The target is the probable beta-glucosidase btgE from Dothideomycetes, possibly just one domain of it.

Target sequence: MTYTPYNNDSSCKTADQVSSDVAGIAAKGFTTLRLYATDCSGPQNIGSAAKAHNMNLILGVYIDNTGIGSNTDAQVSALLSWGSGNWGMVEMVVFGNEALFNGWTTASALASALSSTRSKFRAAGYNGPVTTCDTVDSINYNSKTLCPVMDVVTANIHPFFAEVSASSAGDFVTQQLSNLAGYCGNTMPAYNLETGWPSQGNANGAAVPSSDNQKTAISSILSAAGPNSVMFSYSNDMWKAPGNLDVEQYWGCAQLFRNN

Starting minibinder: MFTEEEAREFVRRVQEYLEEHGIDIYINSTDDVDALYEQLEDVLERLKAMLASPSFKNNEKRREPLLLLIRMLKLRLIRPGRWKR

A model of the two together, with the target as the first chain:
Amino acid sequence: MTYTPYNNDSSCKTADQVSSDVAGIAAKGFTTLRLYATDCSGPQNIGSAAKAHNMNLILGVYIDNTGIGSNTDAQVSALLSWGSGNWGMVEMVVFGNEALFNGWTTASALASALSSTRSKFRAAGYNGPVTTCDTVDSINYNSKTLCPVMDVVTANIHPFFAEVSASSAGDFVTQQLSNLAGYCGNTMPAYNLETGWPSQGNANGAAVPSSDNQKTAISSILSAAGPNSVMFSYSNDMWKAPGNLDVEQYWGCAQLFRNN
Amino acid sequence: MFTEEEAREFVRRVQEYLEEHGIDIYINSTDDVDALYEQLEDVLERLKAMLASPSFKNNEKRREPLLLLIRMLKLRLIRPGRWKR
């Protein structure tokens, strides 16, 4: 499950709000949380809440439109400071999210930063995967530069944005995971770090937003590729701009999952 | 939505890709984000027309760069680049 520690008004959630949210996610049978950044005391608050429920983390460093520099350095330092005694719960460290797709850095700069970041995490005692996450096409186009500096190959895979029907979402994700692995020569595992379906907004060809289609698409993805997929997103993110299809606020999916 | 700087950078990347693959489509630099969106939509329609042409219709090697750019343009035009507040 992806999780961001923001209220609808963009303010930070408190430690108690995060604890309550993570307890709800754990009760639904999720084992892993994906974070995108280190703001709002995210590593501390989400890390403590996840540890209380024996959950693991996928950590993130967020590259914004300022690129790789002081902002990403500060986030790396925050993760390294948090990580002592906590590395056992970290499944993966993801440096950047769609930064190449957005044009906020070059593949060469990202590869250099990935290599440097991996060395820093190794020196701090983290021996798990270090990678970046982007669109499947961005990984494909840049694979010669990126594959040598990644421990696993990852992308955000959205059947909705590919104009795929909700019932075909799982087959699409399975095919994209196979393609993704092939771009790095099948030398490493491939993971789908962000996938879901919007409950409201405008259609994208055959891809129609609705509560019923969201349920259909998520069920299809879980059946076909669940072990390799991270569900997007915990709740409707009303802090987001609506986007050109008016869907960006309506990816919340936790309510579709039963308590165990 | 694109900021002015983000829109210019994306247009520069699209223009470089077009030149790299010998695609004769030109995008004018401008400060108007709406005008940049209109030009990117025009590039998308021109690429679709090229794919339907006889020189591309049955040639997978020639089609692949156009298909990749079409997918990237479609996604960028409909999805904002923000995952953080």

Every structure and binding outcome here comes from prediction, with nothing measured in the lab.

The first candidate combines L77S and R85M, and ranks worse than the start. It trades a helix 3 leucine for a small polar residue and removes a charge from the binder's C-terminal tail. Neither design docks convincingly, so contacts cannot explain the difference.

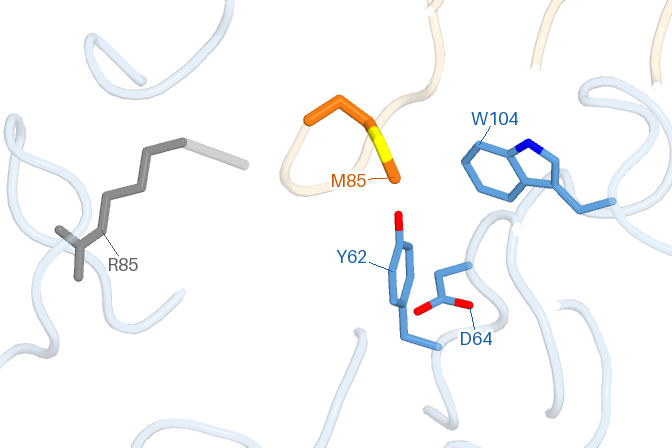
R85M near target Tyr62, Asp64 and Trp104, with the old binder laid onto the new pose (old side chain gray, new one orange, target residues blue). In every panel, a dashed line is a polar contact in that particular model; only those that persist from model to model count as bonds in the text.

With E6D and R82S, the modelled interface improves and a credible pose appears. The binder's shorter Asp6, in helix 1, rests against target Trp104 and hydrogen-bonds to it, while Ser82 in the tail has no consistent partner. Either swap could be responsible, and both enter the baseline.

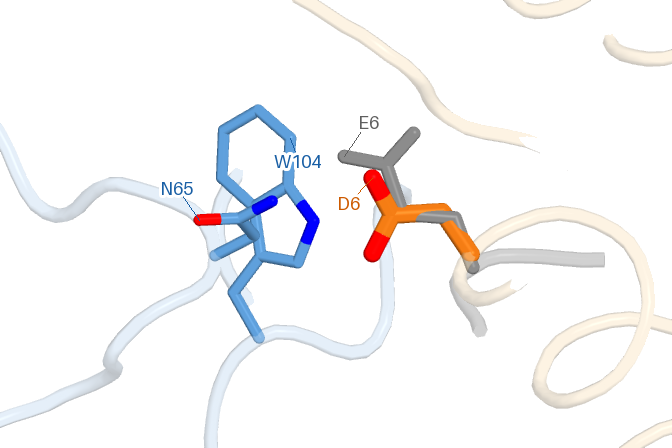
E6D with target Asn65 and Trp104.

Pairing I78V with W83N gives a poorer predicted binder. In the baseline, Ile78 of helix 3 packs against target Phe161 and Leu245 and makes a backbone-to-backbone hydrogen bond with Asn244, while the tail's Trp83 has no steady contact. The pose now becomes uncertain. Valine may be too short for that hydrophobic patch, though the swaps are not separated.

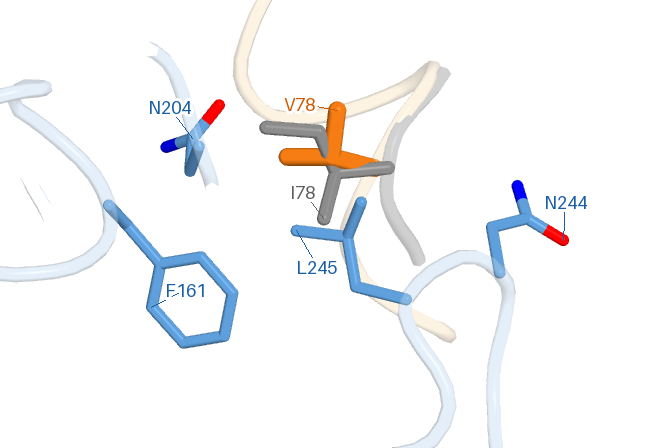
I78V with target Phe161, Asn204, Asn244 and Leu245.

H21K plus M72L ranks far worse. The binder's His21 (helix 1) only grazes target Tyr141, and its Met72 (helix 3) only brushes Phe101 and Asp137. Such light contacts do not explain why the candidate loses its defined pose.

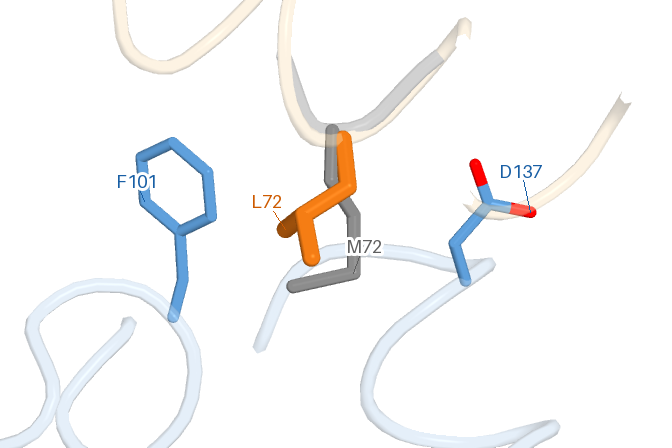
M72L with target Phe101 and Asp137.

The modelled interface deteriorates with R13V, R76Y and K84P, and no reliable pose remains. Binder Arg13, in helix 1, had hydrogen-bonded to the backbone of target Leu100 and Phe101 and packed against Gly103. Arg76, in helix 3, had leaned on Phe101 and hydrogen-bonded to Asn102. Lys84 had no regular partner, but proline restricts the tail's backbone. The blame cannot be pinned on any one swap.

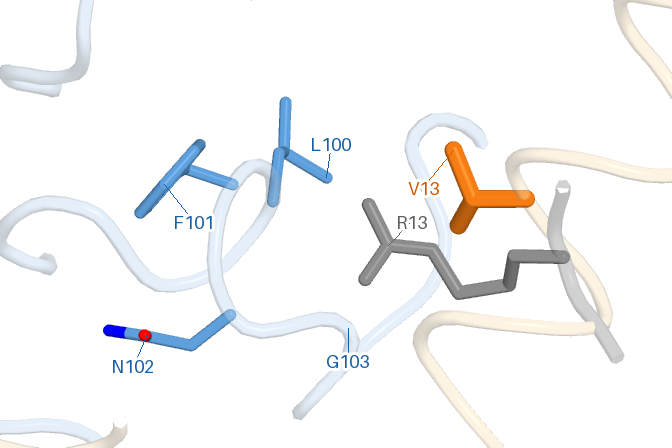
R13V with target Leu100, Phe101, Asn102 and Gly103.

A candidate carrying F2W, R13V and Y17Q also ranks worse. Besides removing Arg13, it enlarges the binder's N-terminal Phe2, which sat against target Asn102, and takes away the ring of helix 1 Tyr17, which sat against Tyr141. With the docking now unclear, the three effects cannot be untangled.

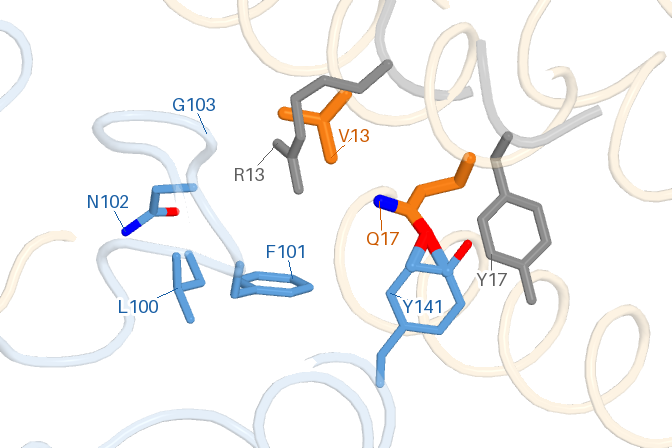
R13V and Y17Q with target Leu100, Phe101, Asn102, Gly103 and Tyr141.

Y17Q together with K84P makes a far poorer predicted binder, again without a settled pose. Glutamine is probably a weak substitute for an aromatic ring against target Tyr141, but a stiffened tail could matter too.

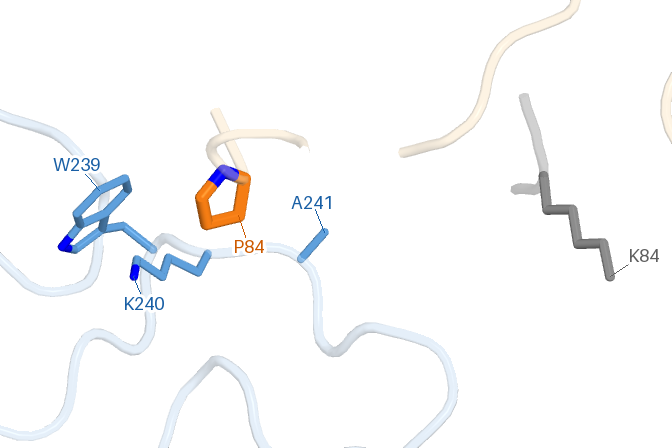
K84P near target Trp239, Lys240 and Ala241, with the variant laid onto the earlier design's pose.

On its own, K74L makes the modelled interface deteriorate sharply. Binder Lys74, in helix 3, forms a salt bridge with target Glu163. Leucine cannot pair with a carboxylate, and the pose becomes unreliable, which suggests that this charge pair helps hold the helix in place.

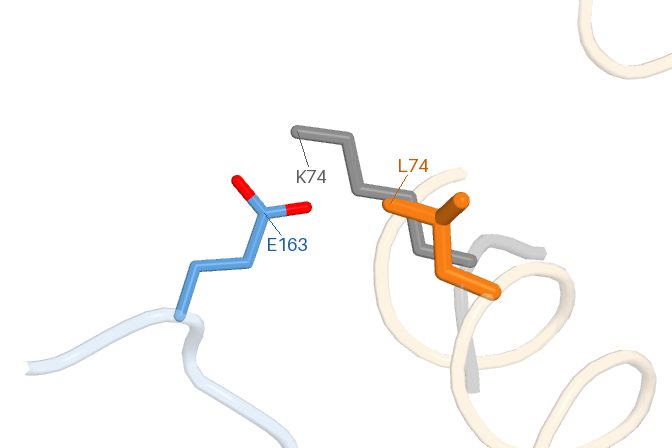
K74L with target Glu163.

The double swap R76Y and R79Y ranks far worse. Binder Arg79, just past helix 3, had made a salt bridge with target Glu98 and packed against Phe161, while Arg76 engaged Phe101 and Asn102. Tyrosines offer packing surface but no positive charge, a plausible reason why the candidate no longer docks clearly.

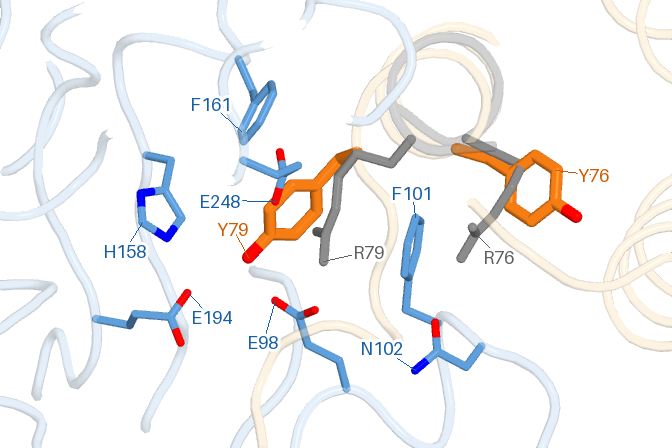
R76Y and R79Y with target Glu98, Phe101, Asn102, His158, Phe161, Glu194 and Glu248.

E9A, W83N and R85F together yield a better predicted binder. The tail, where Trp83 and Arg85 had no stable contacts, now lies on the target. Asn83 packs against Lys240 and Ala241 and hydrogen-bonds to Glu248 and the Ala241 backbone. Phe85 settles among target Thr4, Tyr6, Tyr36, Tyr62 and Trp239, a largely aromatic site suited to a ring, and its backbone hydrogen-bonds to Lys240.

In helix 1, Glu9 had just reached target Gly103, and Ala9 lightly touches Asn102, Gly103 and Trp104. Binder Phe10 and Met72 gain packing on Phe101, Asp6 moves its hydrogen bond from Trp104 to Asn65, and Arg13 loses its bonds to the target backbone. The tail is a tempting explanation, but no swap is isolated, and all three join the baseline.

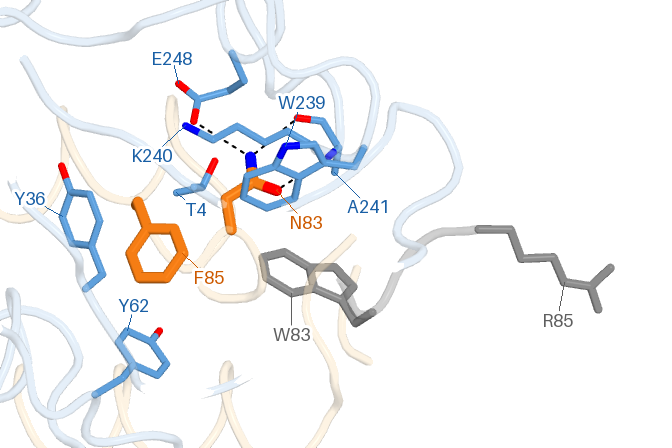
W83N and R85F with target Thr4, Tyr36, Tyr62, Trp239, Lys240, Ala241 and Glu248, the old binder laid onto the new pose.

With T3Y, E20M and L68Y, the design ranks worse. Binder Tyr3 loses the faint contact that threonine had with target Asn65. In helix 1, Met20 packs against Tyr141 but gives up the hydrogen bond Glu20 made to it. In helix 3, Tyr68 keeps leucine's contact with Asp137 and also reaches Tyr141. Binder Arg13 meanwhile packs on Leu100 and regains its bond to that backbone. The added contacts may not make up for the lost polar bond.

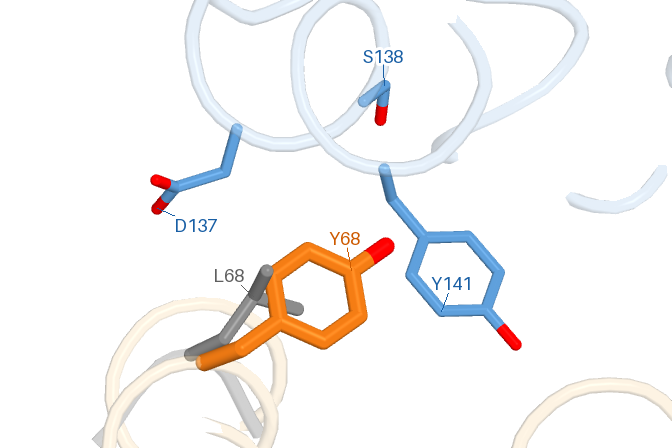
L68Y with target Asp137, Ser138 and Tyr141.

The single swap L75F produces a far poorer predicted binder with no dependable pose. Leu75, in helix 3, packs against both target Phe101 and Phe161. Phenylalanine is also hydrophobic, so its larger, rigid ring is the likely problem.

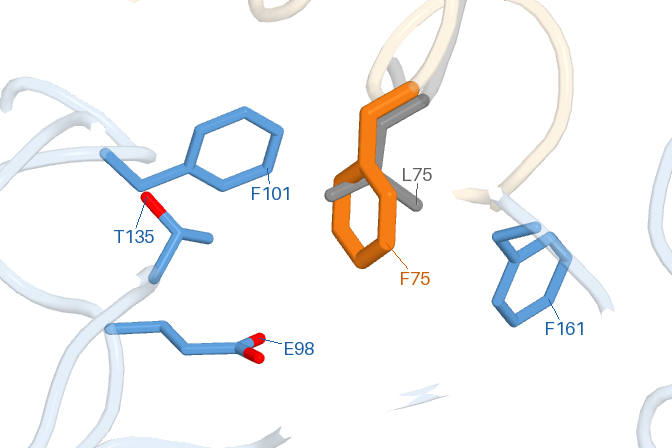
L75F with target Glu98, Phe101, Thr135 and Phe161.

Tried alone, R13V improves the modelled interface. In this baseline, binder Arg13 only packs against target Gly103, and valine makes light contact with Leu100, Phe101 and Gly103. Binder Ala9 gains packing on Gly103 and Glu20 on Tyr141, although Asp6 loses its bond to Asn65. A compact side chain may let helix 1 sit more snugly. The earlier candidates with this swap carried other changes and began from a baseline where Arg13 still made hydrogen bonds. Val13 is kept.

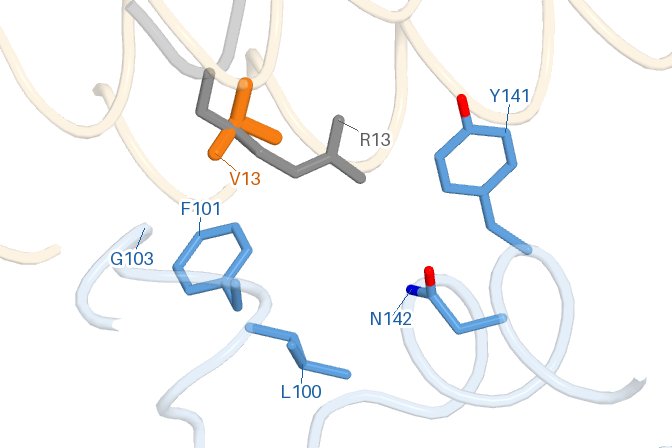
R13V with target Leu100, Phe101, Gly103, Tyr141 and Asn142.

N58D with F85H leaves the ranking about the same. Binder position 58, in a loop, has no steady target contact either way. His85 retains only Tyr36 from phenylalanine's set of partners, and binder Asn83 loses its packing on Ala241 and its bond to Glu248. The unchanged outcome suggests that not all these tail contacts are essential. The baseline keeps Asn58 and Phe85.

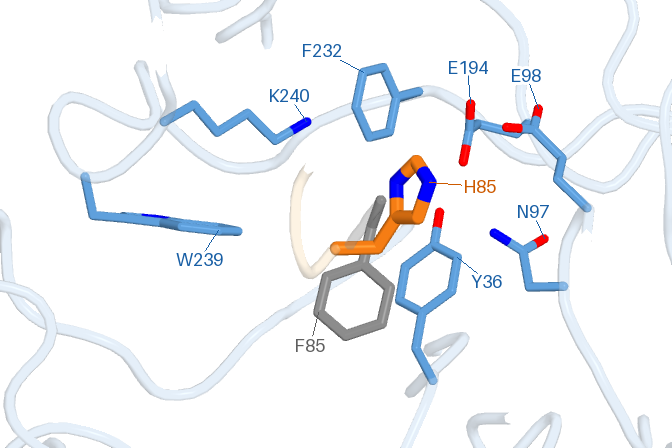
F85H with target Tyr36, Asn97, Glu98, Glu194, Phe232, Trp239 and Lys240.

When R76Y and R79Y are applied to the current baseline, the modelled interface deteriorates badly. This time the pose holds: binder Tyr76 still packs on target Phe101, and Tyr79 on Phe161 and Glu248. The hydrogen bond to Asn102 and the salt bridge to Glu98 are gone, pointing to the arginines' polar tips as what matters. Binder Asp6 regains its bond to Asn65, but Pro80 and Asn83 lose packing on Gly243 and Ala241, respectively.

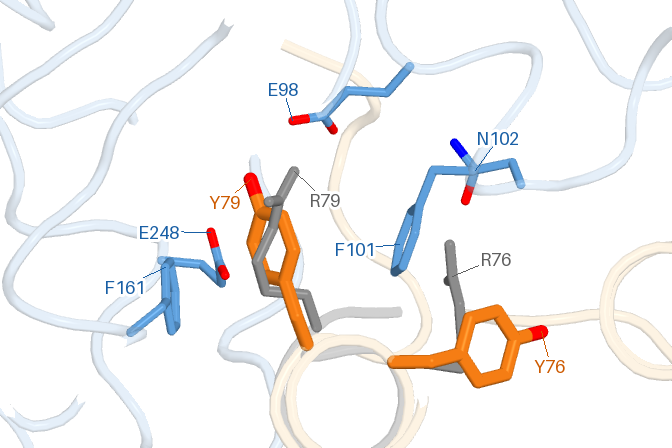
R76Y and R79Y with target Glu98, Phe101, Asn102, Phe161 and Glu248.

The best design overall carries E6D, E9A, R13V, R82S, W83N and R85F. It ranks far better than the start and has a confidently predicted interface.

Final sequence: MFTEEDARAFVRVVQEYLEEHGIDIYINSTDDVDALYEQLEDVLERLKAMLASPSFKNNEKRREPLLLLIRMLKLRLIRPGSNKF

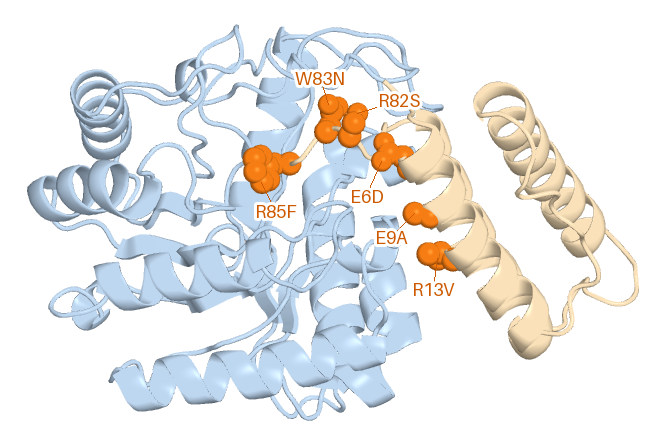
The final complex, with the target pale blue, the binder pale orange and side chains that differ from the start as orange spheres.

The predictions favor a binder that covers target Phe101, Phe161 and Leu245 with well-fitted aliphatic side chains and surrounds them with polar partners. In helix 3, that means leucine at 75 and probably isoleucine at 78, with the backbone of 77 and 78 bonding to target Asn244. Binder Lys74 answers Glu163, Arg79 answers Glu98, and Arg76 bonds to Asn102. Arg71 also pairs with target Asp137, though it was never varied.

On helix 1, the models favor a compact valine at 13 and accommodate alanine at 9 beside target Gly103 and Trp104. Binder Phe10 covers Phe101, while Tyr17 and Glu20 meet Tyr141. In the tail, Asn83 supplies hydrogen bonds and Phe85 occupies the aromatic site, although histidine there appears tolerable.

The clearest things to avoid are extra bulk at 75, loss of the charge at 74, and tyrosines in place of the arginine pair at 76 and 79. Glutamine at 17 and proline at 84 are also suspect, but appeared only alongside other swaps.